The binder covered a largely loop-built surface of a YhcH/YjgK/YiaL family protein from Mucilaginibacter, where hydrophobic side chains lay among charged ones and exposed backbone. All structures and outcomes here were computed, and none was measured experimentally.

Target: MALHSNAAAQAKKQASQVNKIFKNKKLVNGTPLIPDSSINKATFLKQYTGNKALWDRAFDYLAKTDFDNTAPGRYAIAGDSVYAIVIQGPTKTPEQAKWESHLKYIDFQCVLKDAETMQTAPMSTATISNPYDAKTDNINYNATTDASYTVKPGQILLFFPGQVHRAGLKTDGYDTDKRVVVKIMVSN

Starting design, an 88-residue minibinder: MKETIELTEKEKKFVEKVKKIVKKIVGDENAYEIRKLKDGKLYLYDLSKNEKKGDKGVMVAKIAEDMPPSEVKALLKIIEERIKAQAK

Predicted starting complex, target first:
Amino acid sequence: MALHSNAAAQAKKQASQVNKIFKNKKLVNGTPLIPDSSINKATFLKQYTGNKALWDRAFDYLAKTDFDNTAPGRYAIAGDSVYAIVIQGPTKTPEQAKWESHLKYIDFQCVLKDAETMQTAPMSTATISNPYDAKTDNINYNATTDASYTVKPGQILLFFPGQVHRAGLKTDGYDTDKRVVVKIMVSN
Amino acid sequence: MKETIELTEKEKKFVEKVKKIVKKIVGDENAYEIRKLKDGKLYLYDLSKNEKKGDKGVMVAKIAEDMPPSEVKALLKIIEERIKAQAK
């Protein structure tokens, strides 16, 4: 079958490739962008290779934007192909945080100040609570958490289409945060 | 019962495209139905779990006639994967 390739060797190669792409990536204030170990590395590498120009625009935006002086809102980066949503304010209780997935865009999640908790859920526990809306690129769910991540400045999470997730949850010690989500159109 | 609103010609063409995609992915073009509701918008209903007379199905998407076929396919695959994951 795959006698010259094994899962451990491929995983190590993928991790090295992801780390090379993120090497020297940083915010304008110098904070390094560190990919979380939970990132689906194979999917990221496929998407990055298939659409490198869009990812380069996203990294460049993060490196050059003065987020301290950027108001919450939506910002175009590359037409409809790449845009950012800047969010600032109180973190949410679990009752307030909606489970979602997307169809057209990848979520590049980057906390800018303070902290929040992000969570994933398996599709096996998910029921649709709000149908897909192409205007917002969103499906909402009722779901049960399978993993939680405390996310601080520079720590990067990526959520790919179909992945059930929620963000903006309260982390102990932090009542508010500021975050940017860069939306990157999925490559086919 | 909610009154359905008549489809435009563009919407009729879109419905026919979706039916073909449903048949290809699911094997039964009647597993899903598109309805135009009073707000003038199109909604996709999953009828695959209907078990008794009068079941309306489950609303799974608000859609529009300008959705490319690739987006319709991706949406149906996500919905079908969820259904498959929950069957166990």
């Amino acid at each position: 079958m795959a006698l010259h390739s094994n899962a451990a060797a491929q995983a190590k190669k993928q991790a090295s490739q992801v780390n090379k792409i993120f090497k020297n990536k940083k915010l304008v204030n110098g904070t390094p962008l560190i990919p979380d170990s939970s990132i689906n590395k194979a999917t990221f590498l496929k998407q990055y290779t298939g659409n490198k120009a869009l990812w380069d625009r996203a990294f460049d935006y993060l490196a050059k934007t003065d987020f301290d002086n950027t108001a919450p809102g939506r910002y175009a980066i590359a037409g409809d192909s790449v845009y950012a949503i800047v969010i600032q304010g109180p973190t949410k209780t679990p009752e307030q945080a909606k489970w979602e997935s997307h169809l057209k865009y990848i979520d590049f999640q980057c906390v800018l100040k303070d902290a929040e908790t992000m969570q994933t859920a398996p599709m096996s526990t998910a029921t649709i609570s709000n149908p897909y809306d192409a205007k917002t690129d969103n499906i909402n769910y009722n779901a049960t958490t399978d993993a939680s991540y405390t996310v601080k400045p520079g720590q990067i999470l990526l959520f790919f289409p179909g992945q059930v997730h929620r963000a903006g949850l309260k982390t102990d010690g932090y009542d508010t945060d500021k975050r940017v989500v860069v939306k990157i159109m999925v490559s086919n | 019962m909610k009154e359905t609103i008549e489809l435009t010609e563009k919407e009729k063409k879109f419905v026919e495209k979706v039916k073909k995609i449903v048949k290809k992915i699911v094997g039964d073009e009647n597993a899903y139905e598109i309805r135009k509701l009073k707000d003038g918008k199109l909604y996709l209903y999953d009828l695959s779990k209907n078990e008794k007379k009068g079941d309306k199905g489950v609303m799974v998407a608000k859609i529009a006639e300008d959705m490319p076929p690739s987006e319709v396919k991706a949406l149906l695959k996500i919905i079908e994967e969820r259904i498959k994951a929950q069957a166990k």

The binder's third strand paired with the target's backbone at Tyr132, while its second helix reached from the target's Leu103 and Lys104 to Met123 and Ile128. Each step was compared with the template, meaning the best design so far.

## Step 1: Positions 67 and 86

M67I/Q86A was disfavored by the calculation. The binder's loop residue Met67 had grazed the target's Tyr132, and its helical Gln86 had touched Ser124 and hydrogen-bonded to the Ala126 backbone. Alanine cannot make that side-chain bond, but the variant had no reliable placement, and either swap could have been responsible.

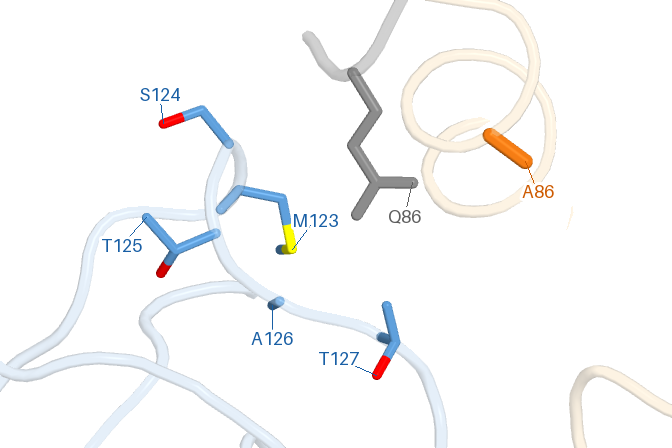
Q86A overlaid on the earlier pose near Ser124 and Ala126, with the old side chain gray, the new one orange and target residues blue. These views use one predicted model apiece and draw its polar contacts as dashes; the text counts only contacts that most of the models share.

## Step 2: Position 71

The calculation disfavored E71F. The binder's Glu71, in the second helix, had rested against the target's Lys104. Phenylalanine gave no dependable pose, perhaps because a rigid ring was too bulky there.

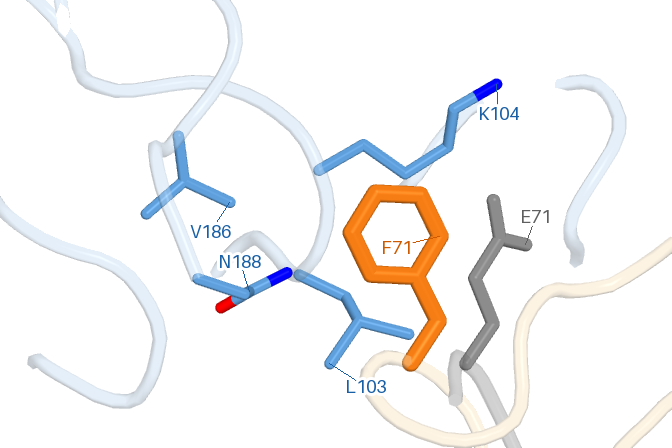
E71F beside the target's Leu103 and Lys104.

## Step 3: Position 82

R82Q was favored and became the template. Farther along the helix, the binder's Arg82 had leaned on the target's Met123 and Ile128. Glutamine kept the Ile128 contact and hydrogen-bonded to the Ala126 backbone, suggesting that a shorter, neutral amide suited this exposed main chain. The binder's Lys62 also gained a backbone bond to the target's Ala134.

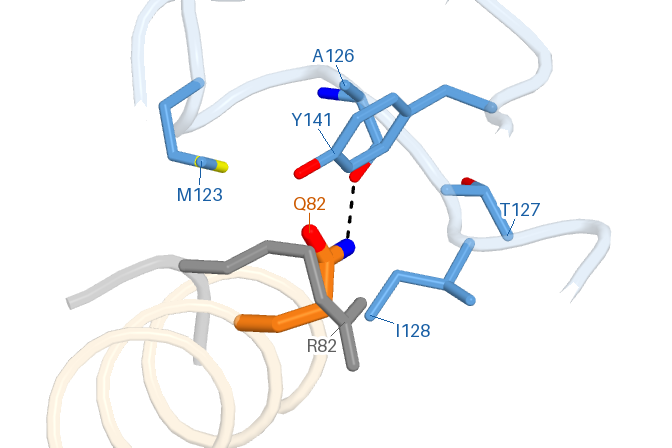
R82Q with the target's Met123, Ala126 and Ile128.

## Step 4: Position 67

On its own, M67I was strongly disfavored. The binder's Met67 had by then settled against the target's Ala134, whereas the isoleucine variant could not be placed with confidence. Branching near the backbone may have hindered a fit that flexible methionine allowed. This swap might also have accounted for step 1.

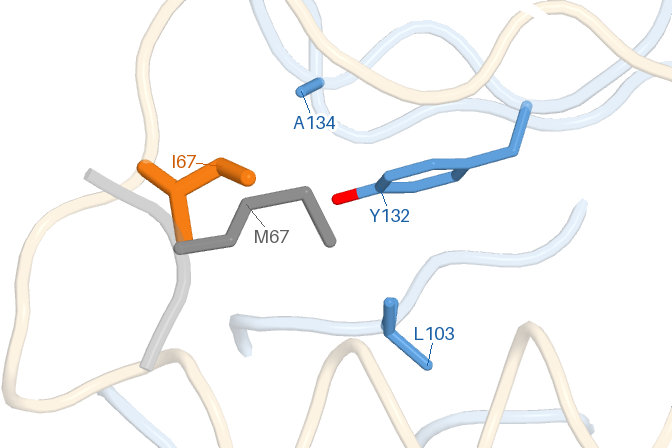
M67I overlaid on the earlier pose near the target's Tyr132 and Ala134.

## Step 5: Position 62

K62T was disfavored by the calculation. From the third strand, the binder's Lys62 had made backbone hydrogen bonds to the target's Tyr132 and Ala134 and lain against Asp133. Threonine left the pose uncertain. Since it offers the same backbone groups, the missing length or positive charge beside Asp133 was a plausible cause.

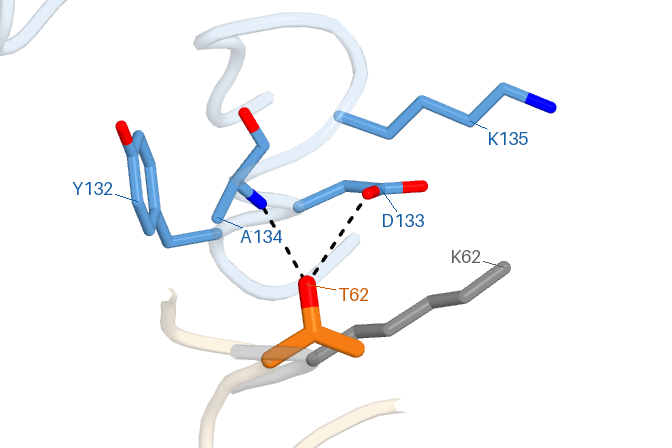
K62T beside the target's Tyr132, Asp133 and Ala134.

## Step 6: Positions 59 and 60

The calculation strongly disfavored M59F/V60I. In the same strand, the binder's Met59 had contacted the target's Pro131, and Val60 had brushed Pro131 and Tyr132. Both swaps added bulk, but no trustworthy pose emerged to show which one mattered.

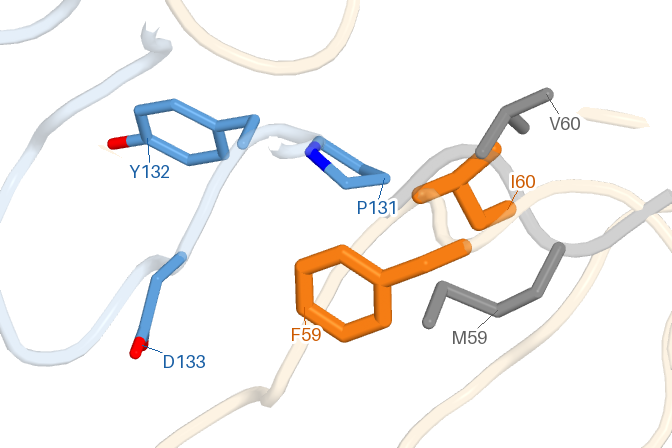
M59F/V60I overlaid on the earlier pose near the target's Pro131 and Tyr132.

## Step 7: Position 70

S70Y was favored and carried forward. Near the start of the helix, the binder's Ser70 had hydrogen-bonded to the target's terminal Asn188. Tyrosine gave up that bond but lay against both Asn188 and Val186, so covering nonpolar surface was probably worth more. The binder's Gln86 lost its bond to the target's Ala126, which evidently was dispensable here.

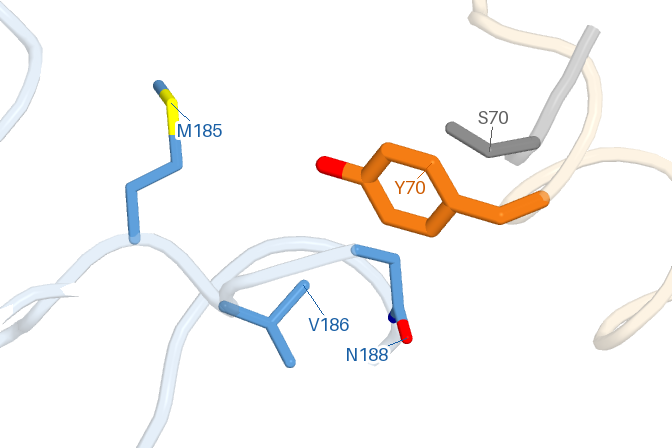
S70Y with the target's Val186 and Asn188.

## Step 8: Positions 63 and 71

I63V/E71A was strongly favored by the calculation, and both swaps entered the template. The binder's loop position 63 only skimmed the target's Ala134, before and after. Glu71 had formed a salt bridge with the target's Lys104, while Ala71 nestled against both Leu103 and Lys104, and the binder's Asp66 and Met67 now reached that lysine. A small side chain may have let the helix sit closer, although neither swap was tested alone.

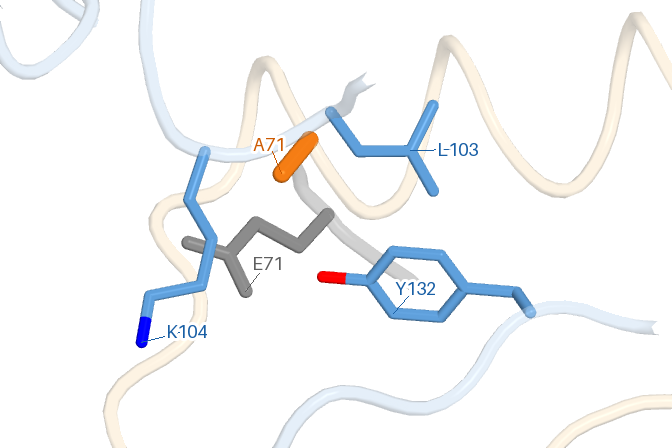
E71A beside the target's Leu103, Lys104 and Tyr132.

## Step 9: Position 61

A61S was heavily disfavored. The binder's Ala61, in the third strand, had sat against the target's Tyr132. Serine kept that contact and added a hydrogen bond to the tyrosine's backbone, but neighboring Lys62 lost its own backbone bond there and its salt bridge to the target's Asp133. The hydroxyl seemed to disrupt the strand pairing.

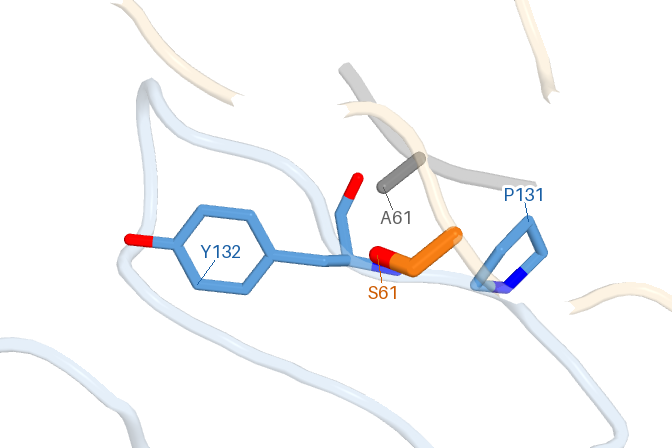
A61S next to the target's Pro131 and Tyr132.

## Step 10: Positions 70 and 71

The calculation strongly disfavored Y70S/A71E, which restored two starting residues. The binder's Tyr70 had covered the target's Pro161 and Val186, whereas serine returned to bonding with Asn188. Glu71 touched the target's Lys104 but lost alanine's contact with Leu103. Val63 remained, so it could not sustain the earlier gains by itself.

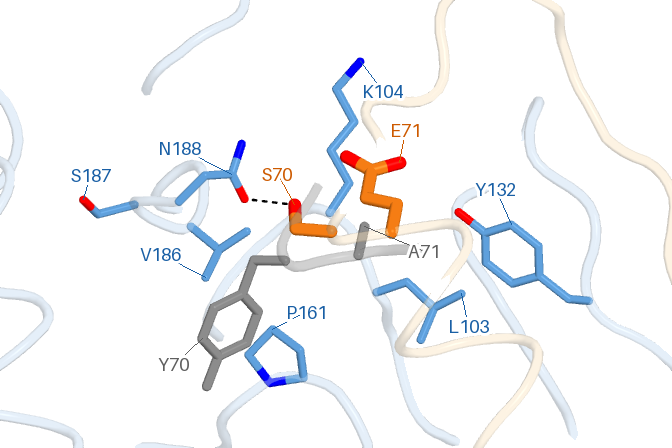
Y70S/A71E with the target's Leu103, Lys104, Pro161, Val186 and Asn188.

## Step 11: Positions 70 and 71

Y70H/A71H was also disfavored by a wide margin. The binder's His70 met the target's Asn188 instead of Pro161 and Val186, and His71 reached Lys104 without Leu103. As in step 10, polar replacements gave up hydrophobic contacts at both positions, a likely cost that could not be divided between them.

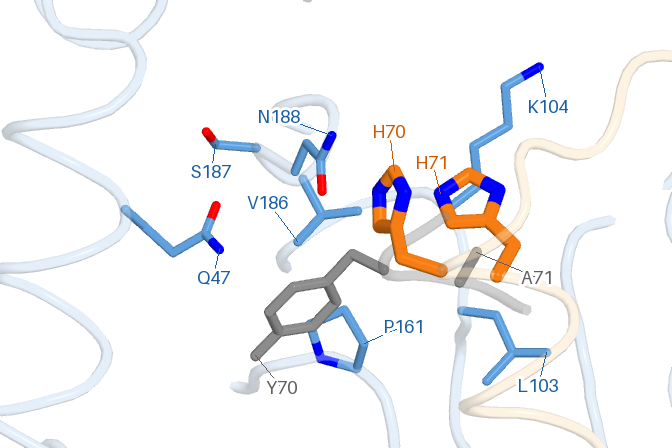
Y70H/A71H among the target's Leu103, Lys104, Pro161, Val186 and Asn188.

## Step 12: Position 69

The calculation was indifferent to P69L, and the template stayed. The binder's Pro69, at the head of the helix, had touched the target's Asn188, while leucine found no lasting partner. The binder's Asp66 and Met67 also let go of the target's Lys104, so similar losses in steps 10 and 11 probably did not explain those outcomes alone.

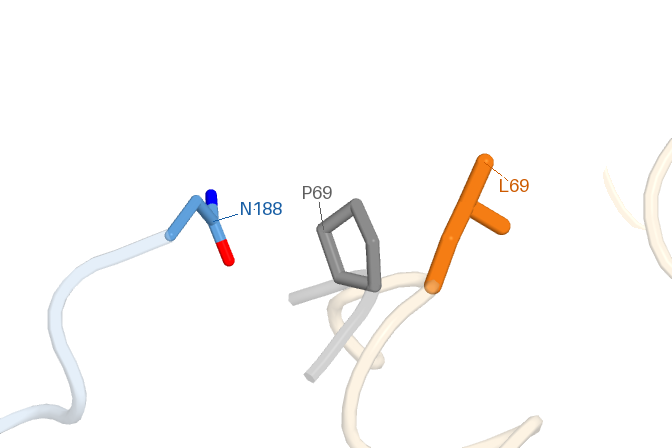
P69L near the target's Asn188.

## Step 13: Positions 71 and 75

A71L/L75W was strongly disfavored by the calculation. The binder's Leu71 retained alanine's partners, the target's Leu103 and Lys104. In mid-helix, Leu75 had contacted the target's Leu103 and Tyr132, and tryptophan added Ile128, Pro131 and Ile139. Yet the binder's loop at 66 to 68 lost contacts with Lys104 and Met185. The extra bulk of either swap may have wedged the surfaces apart.

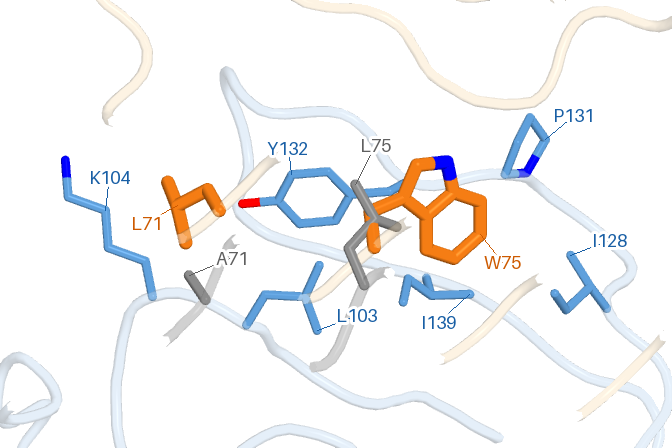
A71L/L75W with the target's Leu103, Lys104, Ile128, Tyr132 and Ile139.

## Step 14: Position 60

V60I was neither favored nor disfavored, and was not kept. Like valine, the binder's Ile60 only brushed the target's Pro131 and Tyr132. This pointed toward M59F as the trouble in step 6, though the template had since changed.

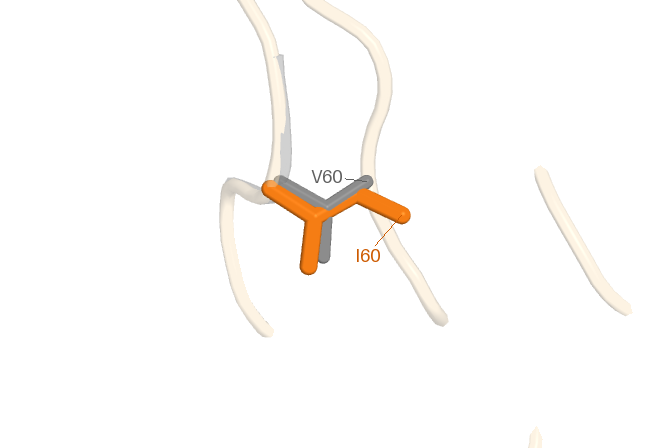
V60I, with no target residue near enough to be drawn.

## Step 15: Position 66

D66N made no appreciable difference to the calculation, leaving the template in place. The binder's loop residue Asp66 had formed a salt bridge with the target's Lys104, which neutral asparagine hardly reached. That charge pair apparently contributed little.

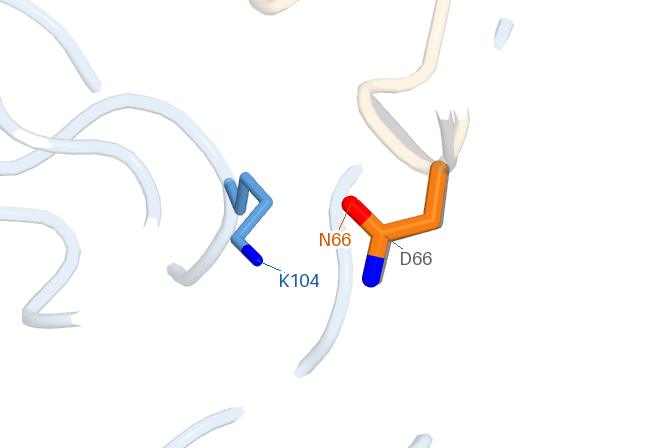
D66N beside the target's Lys104.

## Step 16: Position 66

D66E came out about level and was not adopted. The binder's longer Glu66 preserved the salt bridge to the target's Lys104. Together with step 15, this suggested tolerance for modest changes in both length and charge.

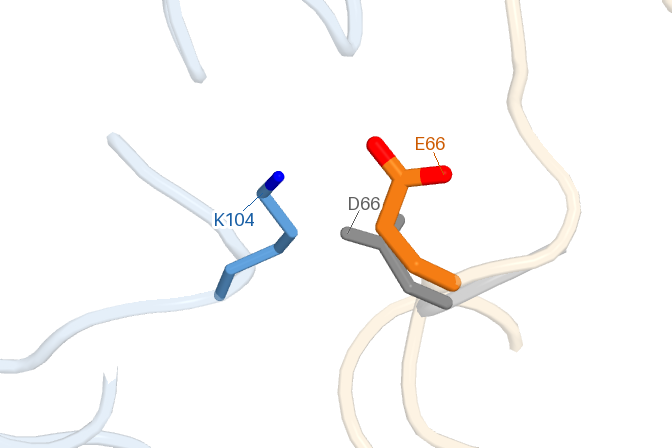
D66E beside the target's Lys104.

## What the predictions favor

The best design came from step 8 and carried I63V/S70Y/E71A/R82Q. The calculation strongly favored it over the start and placed it on the target with confidence.

Final design: MKETIELTEKEKKFVEKVKKIVKKIVGDENAYEIRKLKDGKLYLYDLSKNEKKGDKGVMVAKVAEDMPPYAVKALLKIIEEQIKAQAK

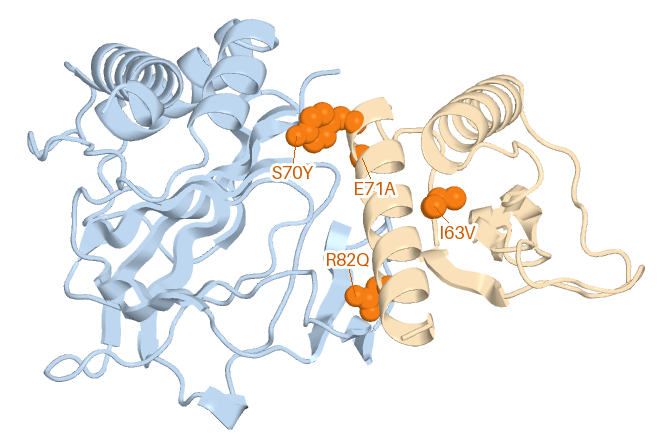
The whole final complex, with the target pale blue, the binder pale orange and side chains that differ from the start as orange spheres.

The predictions favor a binder strand paired with the target's Tyr132 and Ala134 backbone, with a small nonpolar Ala61 against Tyr132 and a long, positive Lys62 beside Asp133. In the following loop, they prefer flexible Met67 to isoleucine.

Along the binder's helix, they favor aromatic Tyr70 over the target's Pro161 and Val186, and neutral Gln82 bonding to the backbone at Ala126 and Ile128. Small Ala71 against the target's Leu103 and Lys104, and medium-sized Leu75 against Leu103 and Tyr132, also appear suitable, though that evidence came mostly from paired swaps.

Binder positions 60, 66 and 69 tolerated the swaps tried singly. The predictions argue against a hydroxyl at 61, threonine at 62, small or more polar replacements at 70, and added bulk around 71 and 75, even when such swaps create new contacts.